# Mutants of a Minibinder Against a Bacterial Four Helix Bundle Protein

Target, a four helix bundle protein from Bacteria: MGERINSYKELRVYQNAMETAMKIFEVTKTFPPEEKYSMVDQMRRSSRSVCANLAEAWRKRRYKAAFVAKLSDAESEACETQVWIEFALRCAYLEKALAGELDQCYDKIIGQLVTMIGDAEKWLIK

Starting design, a minibinder of 63 residues: MLSRAEKAEILYNAIRRRLRRLRRRRGEDPDSEEDEEAIERVAESYKNGDDSYFERFRELFRR

In silico complex, binder last:
């Protein structure tokens, strides 16, 4: 139903990104206090930026290059979040199963972003 | 408890792994010497407590 979507909030990739960002928010509450202004802040920031960049991409659909650039930024933020998930796993802040689940969530989001970038012409408006 | 140097090594490898995947996905060379040098600079900045490493890290993925 892509051509009938009227808001970025209706995109499945946005819904997945928001749901996963909320999971990042919840799991980071249990991280050690010494990580509060470092890893936790960065993980929350990058996970939320995926959502923000998707919203911006939606607004830029009049210009293919701008649309693709914002989707690429969202992909980059998802990759950054996966780096922090691995870092948290190796520091023993996350259990292996939960870290794997979160990593897989971002793999799915990245796959959706890549598909949108490849199909960019179909998303443009004017 | 992991030392700052041990965490820097973990960060280096985690960034390298994800950046290589990103490069391959975008049809770019995953074996870029420029990328390897940039990742080393990020990890070294982290190791030394340099607050700017977050910005360098973020910029690496947005190139």
């Amino acid at each position: 139903m892509g051509e009938r979507i009227n808001s970025y909030k209706e995109l499945r990739v946005y819904q997945n990104a928001m749901e996963t960002a909320m999971k990042i928010f919840e799991v980071t509450k249990t991280f050690p206090p010494e990580e509060k202004y470092s890893m936790v802040d960065q993980m929350r920031r990058s996970s939320r930026s995926v959502c923000a960049n998707l919203a911006e991409a939606w607004r830029k659909r009049r210009y293919k290059a701008a649309f693709v650039a914002k989707l690429s930024d969202a992909e980059s933020e998802a990759c950054e979040t996966q780096v922090w998930i691995e870092f948290a796993l190796r520091c023993a802040y996350l259990e292996k199963a939960l870290a794997g689940e979160l990593d897989q969530c971002y793999d799915k989001i990245i796959g959706q972003l890549v598909t949108m970038i490849g199909d960019a012409e179909k998303w443009l408006i004017k | 408890m992991l030392s700052r140097a041990e965490k820097a090594e973990i960060l280096y490898n985690a960034i390298r792994r994800r950046l290589r995947r990103l490069r391959r996905r975008r049809g770019e060379d995953p074996d870029s010497e420029e990328d390897e040098e940039a990742i080393e600079r990020v990890a070294e900045s982290y190791k030394n407590g340099d607050d700017s490493y977050f910005e360098r890290f973020r910029e690496l993925f947005r190139r």

Every structure and every outcome described here is computed; nothing has been measured.

Mutant 1. Relative to the running best, which is the starting design, R17N with F57Y is predicted to strongly disfavor complex formation with the target. In helix 1, the binder's R17 pairs its charge with target E86, though target R90 sits close with a like charge. In helix 3, F57 packs on target E80, V83 and W84. With both swaps the model finds no dependable placement, so the new contacts can't be read. Losing the charge that answers E86 may contribute. The starting design remains the running best.

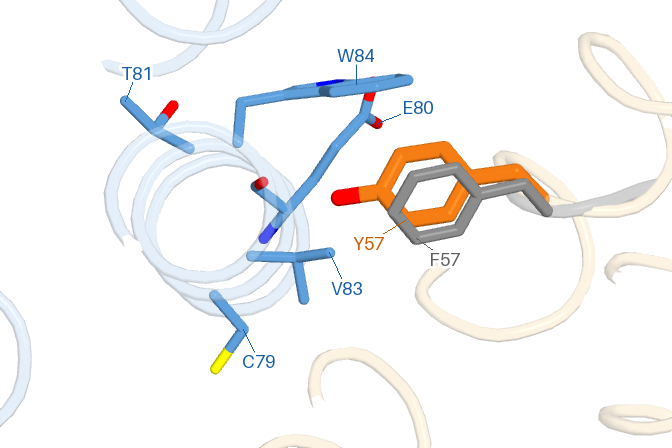
The swap F57Y laid onto the earlier design's pose, with the old side chain in gray, the new one in orange and target residues C79, E80, T81, V83 and W84 in blue. Dashes in these pictures mark polar contacts in a single prediction; the text goes by what most predictions agree on, which may be fewer bonds.

Mutant 2. Against the target, the R18T, R21A, F57R mutant is predicted to perform far worse than the running best. R18 and R21, both in helix 1, form salt bridges with target D103 and D107. T18 keeps only packing, on C79 and V83, and A21 has no steady contact. In helix 3, R57 gains a salt bridge with target E80 but no longer packs on V83. A charged side chain probably suits this largely apolar spot less well than F57's ring. None of the three swaps is kept.

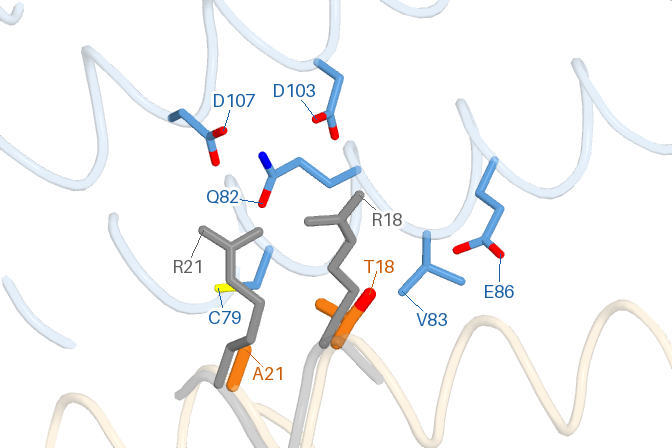
R18T and R21A, with target residues C79, Q82, V83, E86, D103 and D107.

Mutant 3. For the I10V, R26D, R58H mutant, predicted binding to the target probably deteriorates sharply. The whole binder settles in a different pose. In helix 1, V10 packs on target C79 and E80 instead of F87 and R90. R26, also in helix 1, had a salt bridge with target E75, a hydrogen bond to S76 and another to the backbone of S72; D26 holds nothing steadily. In helix 3, R58 gives up its hydrogen bond to target Q42, and H58 only grazes C91. Reversing the charge that faces E75 is a plausible cause. The starting design stays in place.

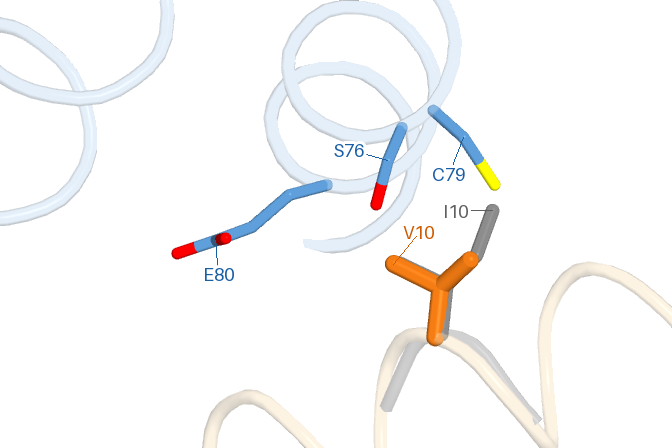
I10V, with the old binder laid onto the new pose and target residues S76, C79 and E80.

Mutant 4. Checked in silico, R26Y with F54I and F57V looks like a large binder downgrade. The pose shifts again. Y26 in helix 1 makes no steady contact where R26 had held target S72, E75 and S76. In helix 3, F54 had packed on target S38, Q42 and W84, but I54 lies against R90; V57 lies against F87 instead of E80, V83 and W84. Replacing two aromatic rings with smaller side chains probably weakens the hold on W84. The running best is unchanged.

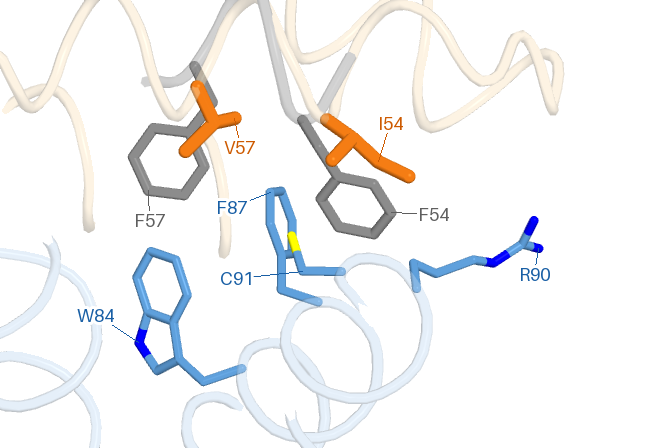
F54I and F57V, with the old binder laid onto the new pose and target residues W84, F87, R90 and C91.

Mutant 5. Relative to the running best, K7G with R26W and F54Y is predicted to strongly disfavor complex formation. K7, in helix 1, forms a salt bridge with target E35 and packs on F87 and C91. R26 serves E75 and its neighbors, and F54 in helix 3 covers W84. No trustworthy pose emerges for the mutant. Two positive charges facing target acids disappear, a likelier burden than F54Y, which keeps its ring, though the swaps can't be separated here. All three are dropped.

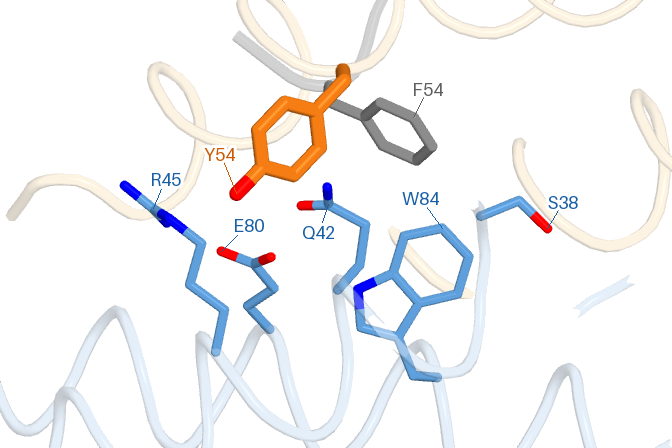
F54Y laid onto the earlier design's pose, with target residues S38, Q42, R45, E80 and W84.

Mutant 6. Against the target, the A14R, R26Q mutant is predicted to perform far worse than the running best. Both positions are in helix 1. The small A14 packs on target E86, while R26 bonds with S72, E75 and S76. The model can't place this mutant with confidence. Q26 is neutral and can't form R26's salt bridge with E75, which may matter; the part played by A14R is unclear. The starting design carries on.

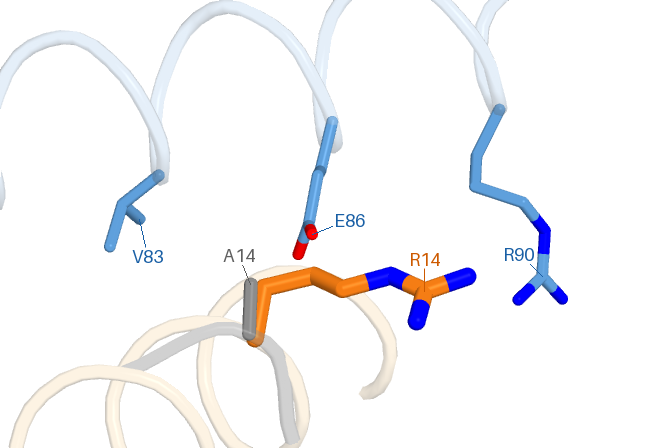
A14R, with target residues V83, E86 and R90.

Mutant 7. For the A14K, R17N, F54Y mutant, predicted binding probably deteriorates sharply. A14 and R17 both meet target E86 from helix 1, one by packing and the other by a salt bridge; F54 in helix 3 packs on S38, Q42 and W84. Again the prediction yields no reliable arrangement to inspect. N17 lacks the charge that pairs with E86, one possible cause among three swaps. Nothing is carried forward.

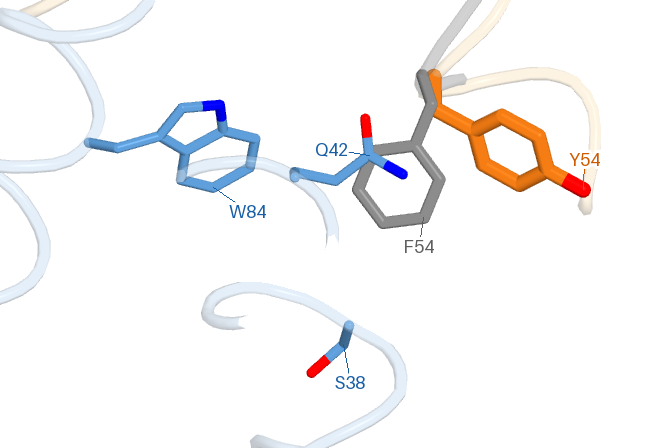
F54Y laid onto the earlier design's pose, with target residues S38, Q42 and W84.

Mutant 8. Checked in silico, R18Y with Y53A and F54Y looks like a large binder downgrade. The binder takes up a different pose. Y18 in helix 1 packs on target S38, far from the old partners Q82, V83 and D103. In helix 3, position 53 makes only slight contact before and after, with W84 and then F87. Y54 packs on F87 and R90 and hydrogen-bonds to E86. The bulk of Y18 may fit poorly at its original site, but the contacts don't settle the cause. The starting design remains the running best.

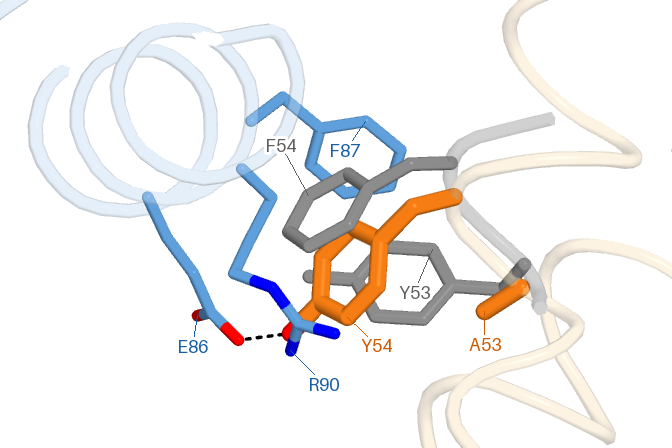
F54Y and Y53A, with the old binder laid onto the new pose and target residues E86, F87 and R90.

Mutant 9. Relative to the running best, V42I with D51P is predicted to favor complex formation with the target. Neither V42 in helix 2 nor D51 near the start of helix 3 steadily touches the target, before or after, so the contacts don't explain the gain. Proline restricts the backbone and might steady the binder itself, but that is only an inference. Both swaps are carried forward, and this mutant becomes the running best.

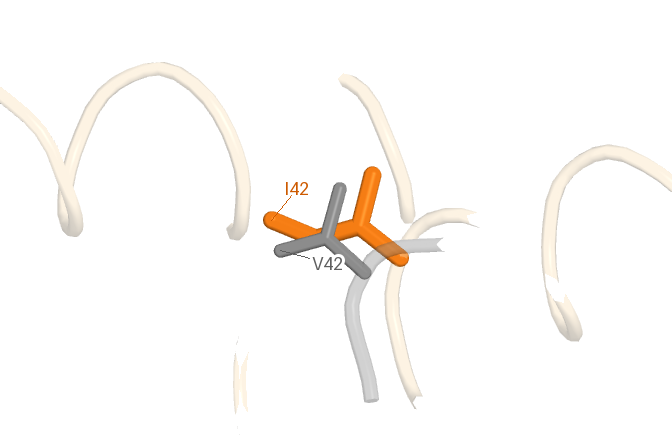
V42I, with no target residue close enough to be drawn.

Mutant 10. Against the target, the R25K, Y46I mutant is predicted to perform far worse than the running best. In helix 1, R25 forms a salt bridge with target E75 and packs on I110 and V114; K25 only brushes E75 and I110. Y46 in helix 2 lightly touches F87, and I46 loses even that. Elsewhere, K7 loses C91 and a hydrogen bond to Y93, and I15 loses V83. Lysine keeps the positive charge, so charge alone doesn't account for the result; arginine's larger contact surface may matter. The mutant 9 design stays.

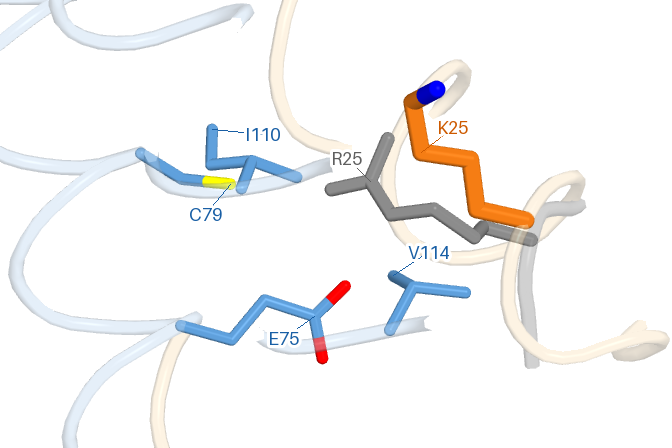
R25K, with target residues E75, C79, I110 and V114.

Mutant 11. For the K7R, R18W mutant, predicted binding probably deteriorates sharply. Both swaps are in helix 1. R7 keeps the salt bridge with target E35 and the packing on F87 and C91, but not the hydrogen bond to Y93. W18 packs on Q82, V83 and D103 and hydrogen-bonds to E86 and the backbone of Q82. Despite these contacts, I15 loses its packing on V83, perhaps because the bulky W18 crowds it. The running best is unchanged.

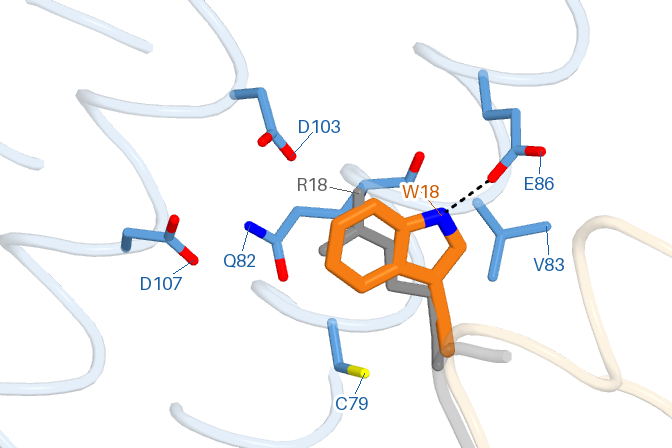
R18W, with target residues C79, Q82, V83, E86, D103 and D107.

Mutant 12. Checked in silico, R18Y with F61Y looks like a large binder downgrade. In helix 1, Y18 packs on target C79 and V83 but has no salt bridge with D103. In helix 3, F61 packs on C79 and V83, and its backbone hydrogen-bonds to S76; Y61 instead packs on S76 and E80 and hydrogen-bonds to E80. K7, I10 and Y46 gain contacts with E34, C91 and E35, while I15 and L22 lose packing on V83, E75 and C79. The new polar bonds probably don't repay the lost apolar packing. Neither swap is kept.

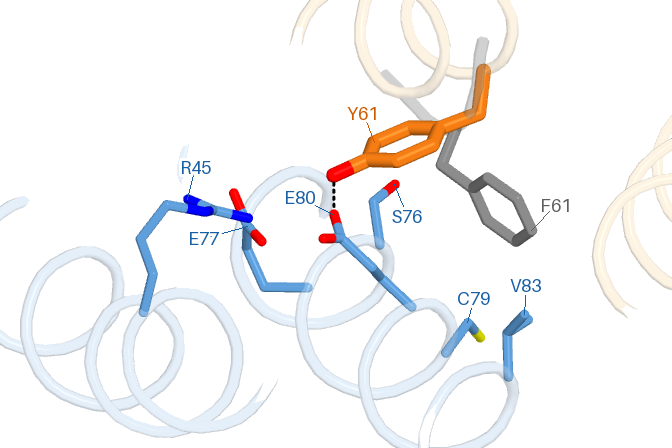
F61Y, with target residues R45, S76, E77, C79, E80 and V83.

Mutant 13. Relative to the running best, I10D with R18A and R25Y is predicted to strongly disfavor complex formation. All three lie in helix 1. D10 still packs on target F87 and R90 and adds a salt bridge with R90. A18 barely reaches C79 and V83. Y25 keeps I110 and V114 but not the salt bridge with E75. K7 also loses E35 and Y93, and L11 loses W84. A charged D10 beside the apolar F87 may be unfavorable, though the three effects are entangled. The mutant 9 design carries on.

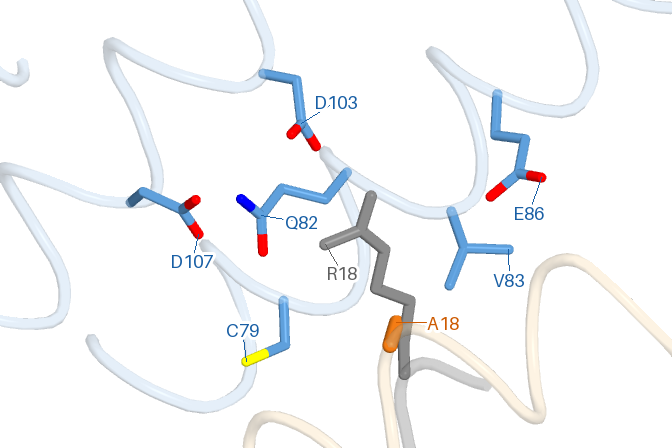
R18A, with target residues C79, Q82, V83, E86, D103 and D107.

Mutant 14. Against the target, the R26K, F57G, R58S mutant is predicted to perform far worse than the running best. K26 in helix 1 keeps only the hydrogen bond to target S76. In helix 3, G57 leaves E80, V83 and W84 without a steady partner, while S58 hydrogen-bonds to R45 and E80. L22 and F61 gain some packing, but L2 loses C91 and K7 loses E35 and Y93. Removing F57's entire side chain probably costs much of the apolar contact. All three swaps are set aside.

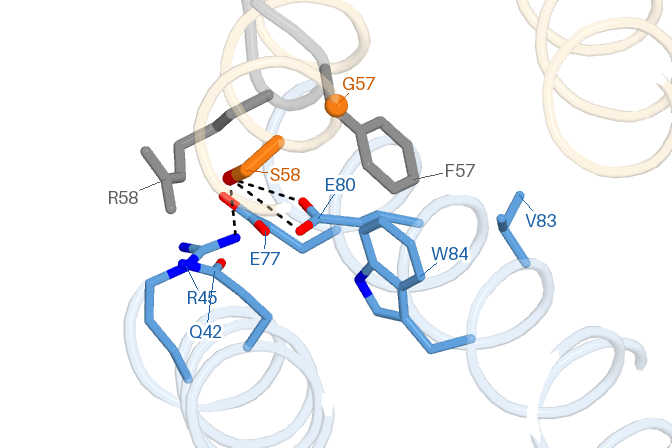
R58S and F57G, with target residues Q42, R45, E77, E80, V83 and W84.

Mutant 15. For the L11F, L22M, R26K mutant, predicted binding to the target probably deteriorates. All three swaps are in helix 1. F11 keeps target W84 and F87 and adds V83. M22 stays on C79 but leaves E75. K26 only grazes E75, without the bonds R26 made to S72, E75 and S76, and I15 loses V83. The larger ring at position 11 apparently doesn't offset the weaker polar contacts at position 26. The running best stays as it was.

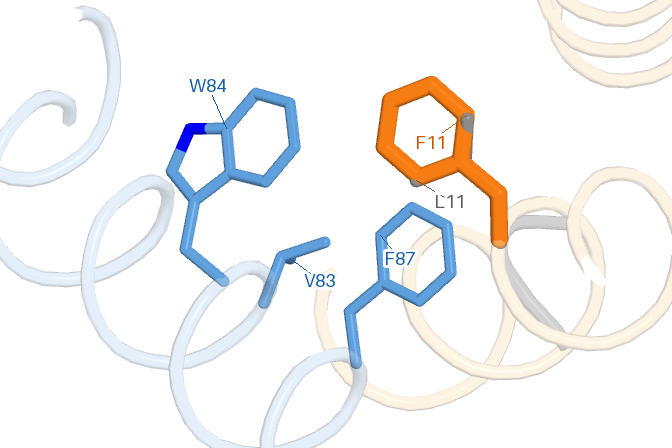
L11F, with target residues V83, W84 and F87.

Mutant 16. Checked in silico, K7T with I15V looks like a large binder downgrade. Both positions are in helix 1. T7 still packs on target F87 but loses C91, the hydrogen bond to Y93 and the salt bridge with E35. V15 barely meets V83, where I15 had packed. L2 also loses C91, and L11 loses W84. Threonine is uncharged and shorter than lysine, so it can't answer E35 in the same way. Neither swap is carried forward.

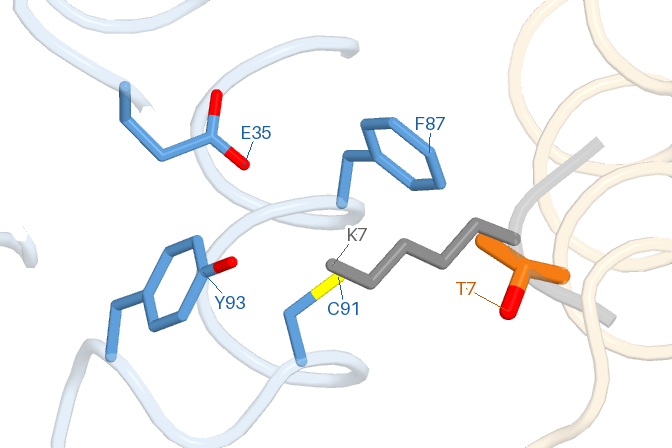
K7T, with target residues E35, F87, C91 and Y93.

Mutant 17. Relative to the running best, E40R with S45A and E59K is predicted to leave complex formation with the target about unaffected. E40 and S45 in helix 2 and E59 in helix 3 make no steady contact with the target, and neither do their replacements. Even two reversals of charge, from negative to positive, have little overall effect, probably because these side chains lie away from the interface. The swaps aren't adopted.

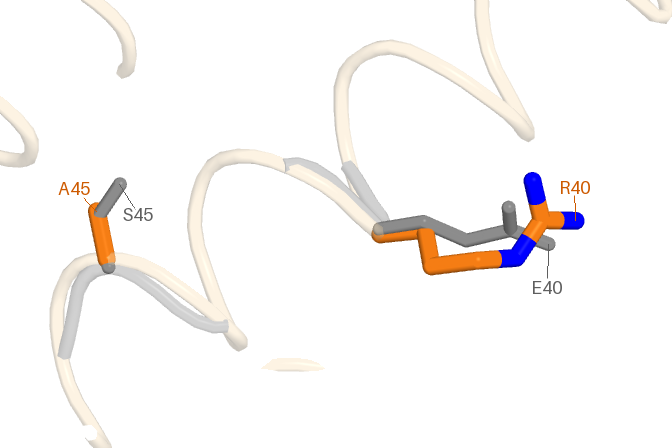
E40R and S45A, with no target residue close enough to be drawn.

Mutant 18. Against the target, the R18A, E28R, F54Y mutant is predicted to perform better than the running best. In helix 1, A18 barely touches target C79 and V83 and gives up the salt bridge with D103. E28, in a loop, has no steady contact before or after the swap. In helix 3, Y54 keeps F54's packing on Q42 and W84, adds E80, and hydrogen-bonds to R45 and E80, while leaving S38. R25 loses V114. Tyrosine's added polarity may suit this mixed patch, but no mutant isolates it. All three swaps join V42I and D51P in the new running best.

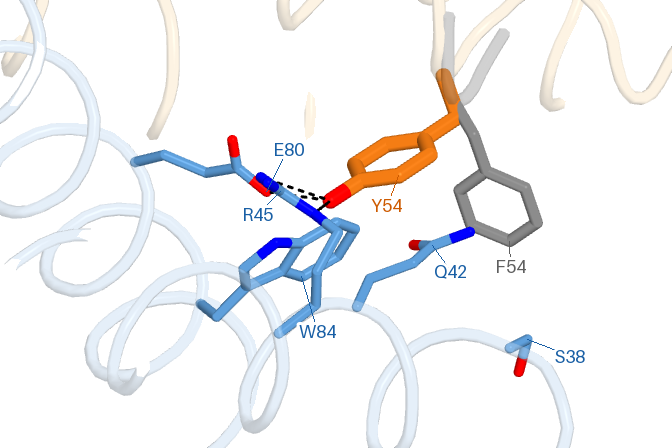
F54Y, with target residues S38, Q42, R45, E80 and W84.

Mutant 19. For the I15L, Y46F, F57E mutant, predicted binding probably deteriorates sharply. L15 in helix 1 still packs on target V83, and F46 in helix 2 packs on F87 more firmly than Y46 did. In helix 3, E57 keeps E80 and W84 but loses V83, and its negative charge lies close to that of E80. R62 gains a salt bridge with D73. Repulsion between E57 and E80 is a reasonable suspect. The mutant 18 design remains the running best.

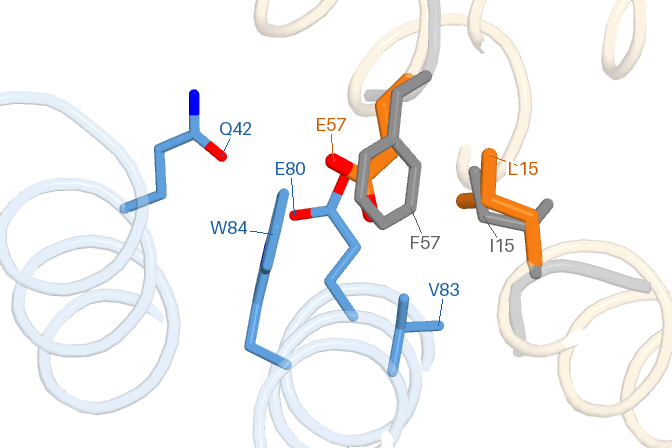
F57E and I15L, with target residues Q42, E80, V83 and W84.

The overall best is the mutant 18 design, which carries V42I, D51P, R18A, E28R and F54Y and is predicted to bind better than the starting design: MLSRAEKAEILYNAIRRALRRLRRRRGRDPDSEEDEEAIERIAESYKNGDPSYYERFRELFRR

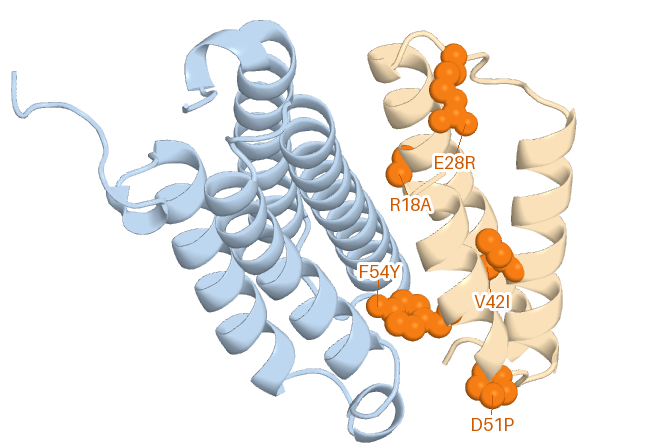
The whole final complex, with the target in pale blue, the binder in pale orange and the side chains that differ from the start as orange spheres.

What this target wants, so far as the predictions show, is an apolar core ringed by well-placed charge. The core is target C79, V83, W84 and F87, met by the binder's I10, L11, I15, L22, F57 and F61. The predictions favor keeping these side chains apolar, with an aromatic ring at 57: every mutant that changes F57 fares far worse, though always alongside other swaps.

Around the core, the target's acids call for positive partners: K7 for E35, R17 for E86, and R25 and R26 for E75. Lysine doesn't reproduce arginine's modelled contacts at 25 or 26, and no replacement tried at these four positions appears in a better mutant. At 14, the small alanine is the safer choice, since both mutants with a long, charged replacement fare far worse.

Not every contact is needed. A18 is accepted in the best design despite losing a salt bridge, whereas the mutants with bulky W18 or Y18 do poorly. Y54 works there too, beside R45 and E80, but it also appears in three failed combinations, so it can't rescue losses elsewhere. Away from the interface, V42I and D51P accompany a gain that contacts don't explain, while the swaps at 40, 45 and 59 together change little.

The predictions therefore advise against placing a negative charge near E75 or E80, trimming the aromatic ring at 57, or giving up the positive charges that face E35, E75 and E86. Because nearly all these swaps were tested in company, each lesson about a single position remains provisional.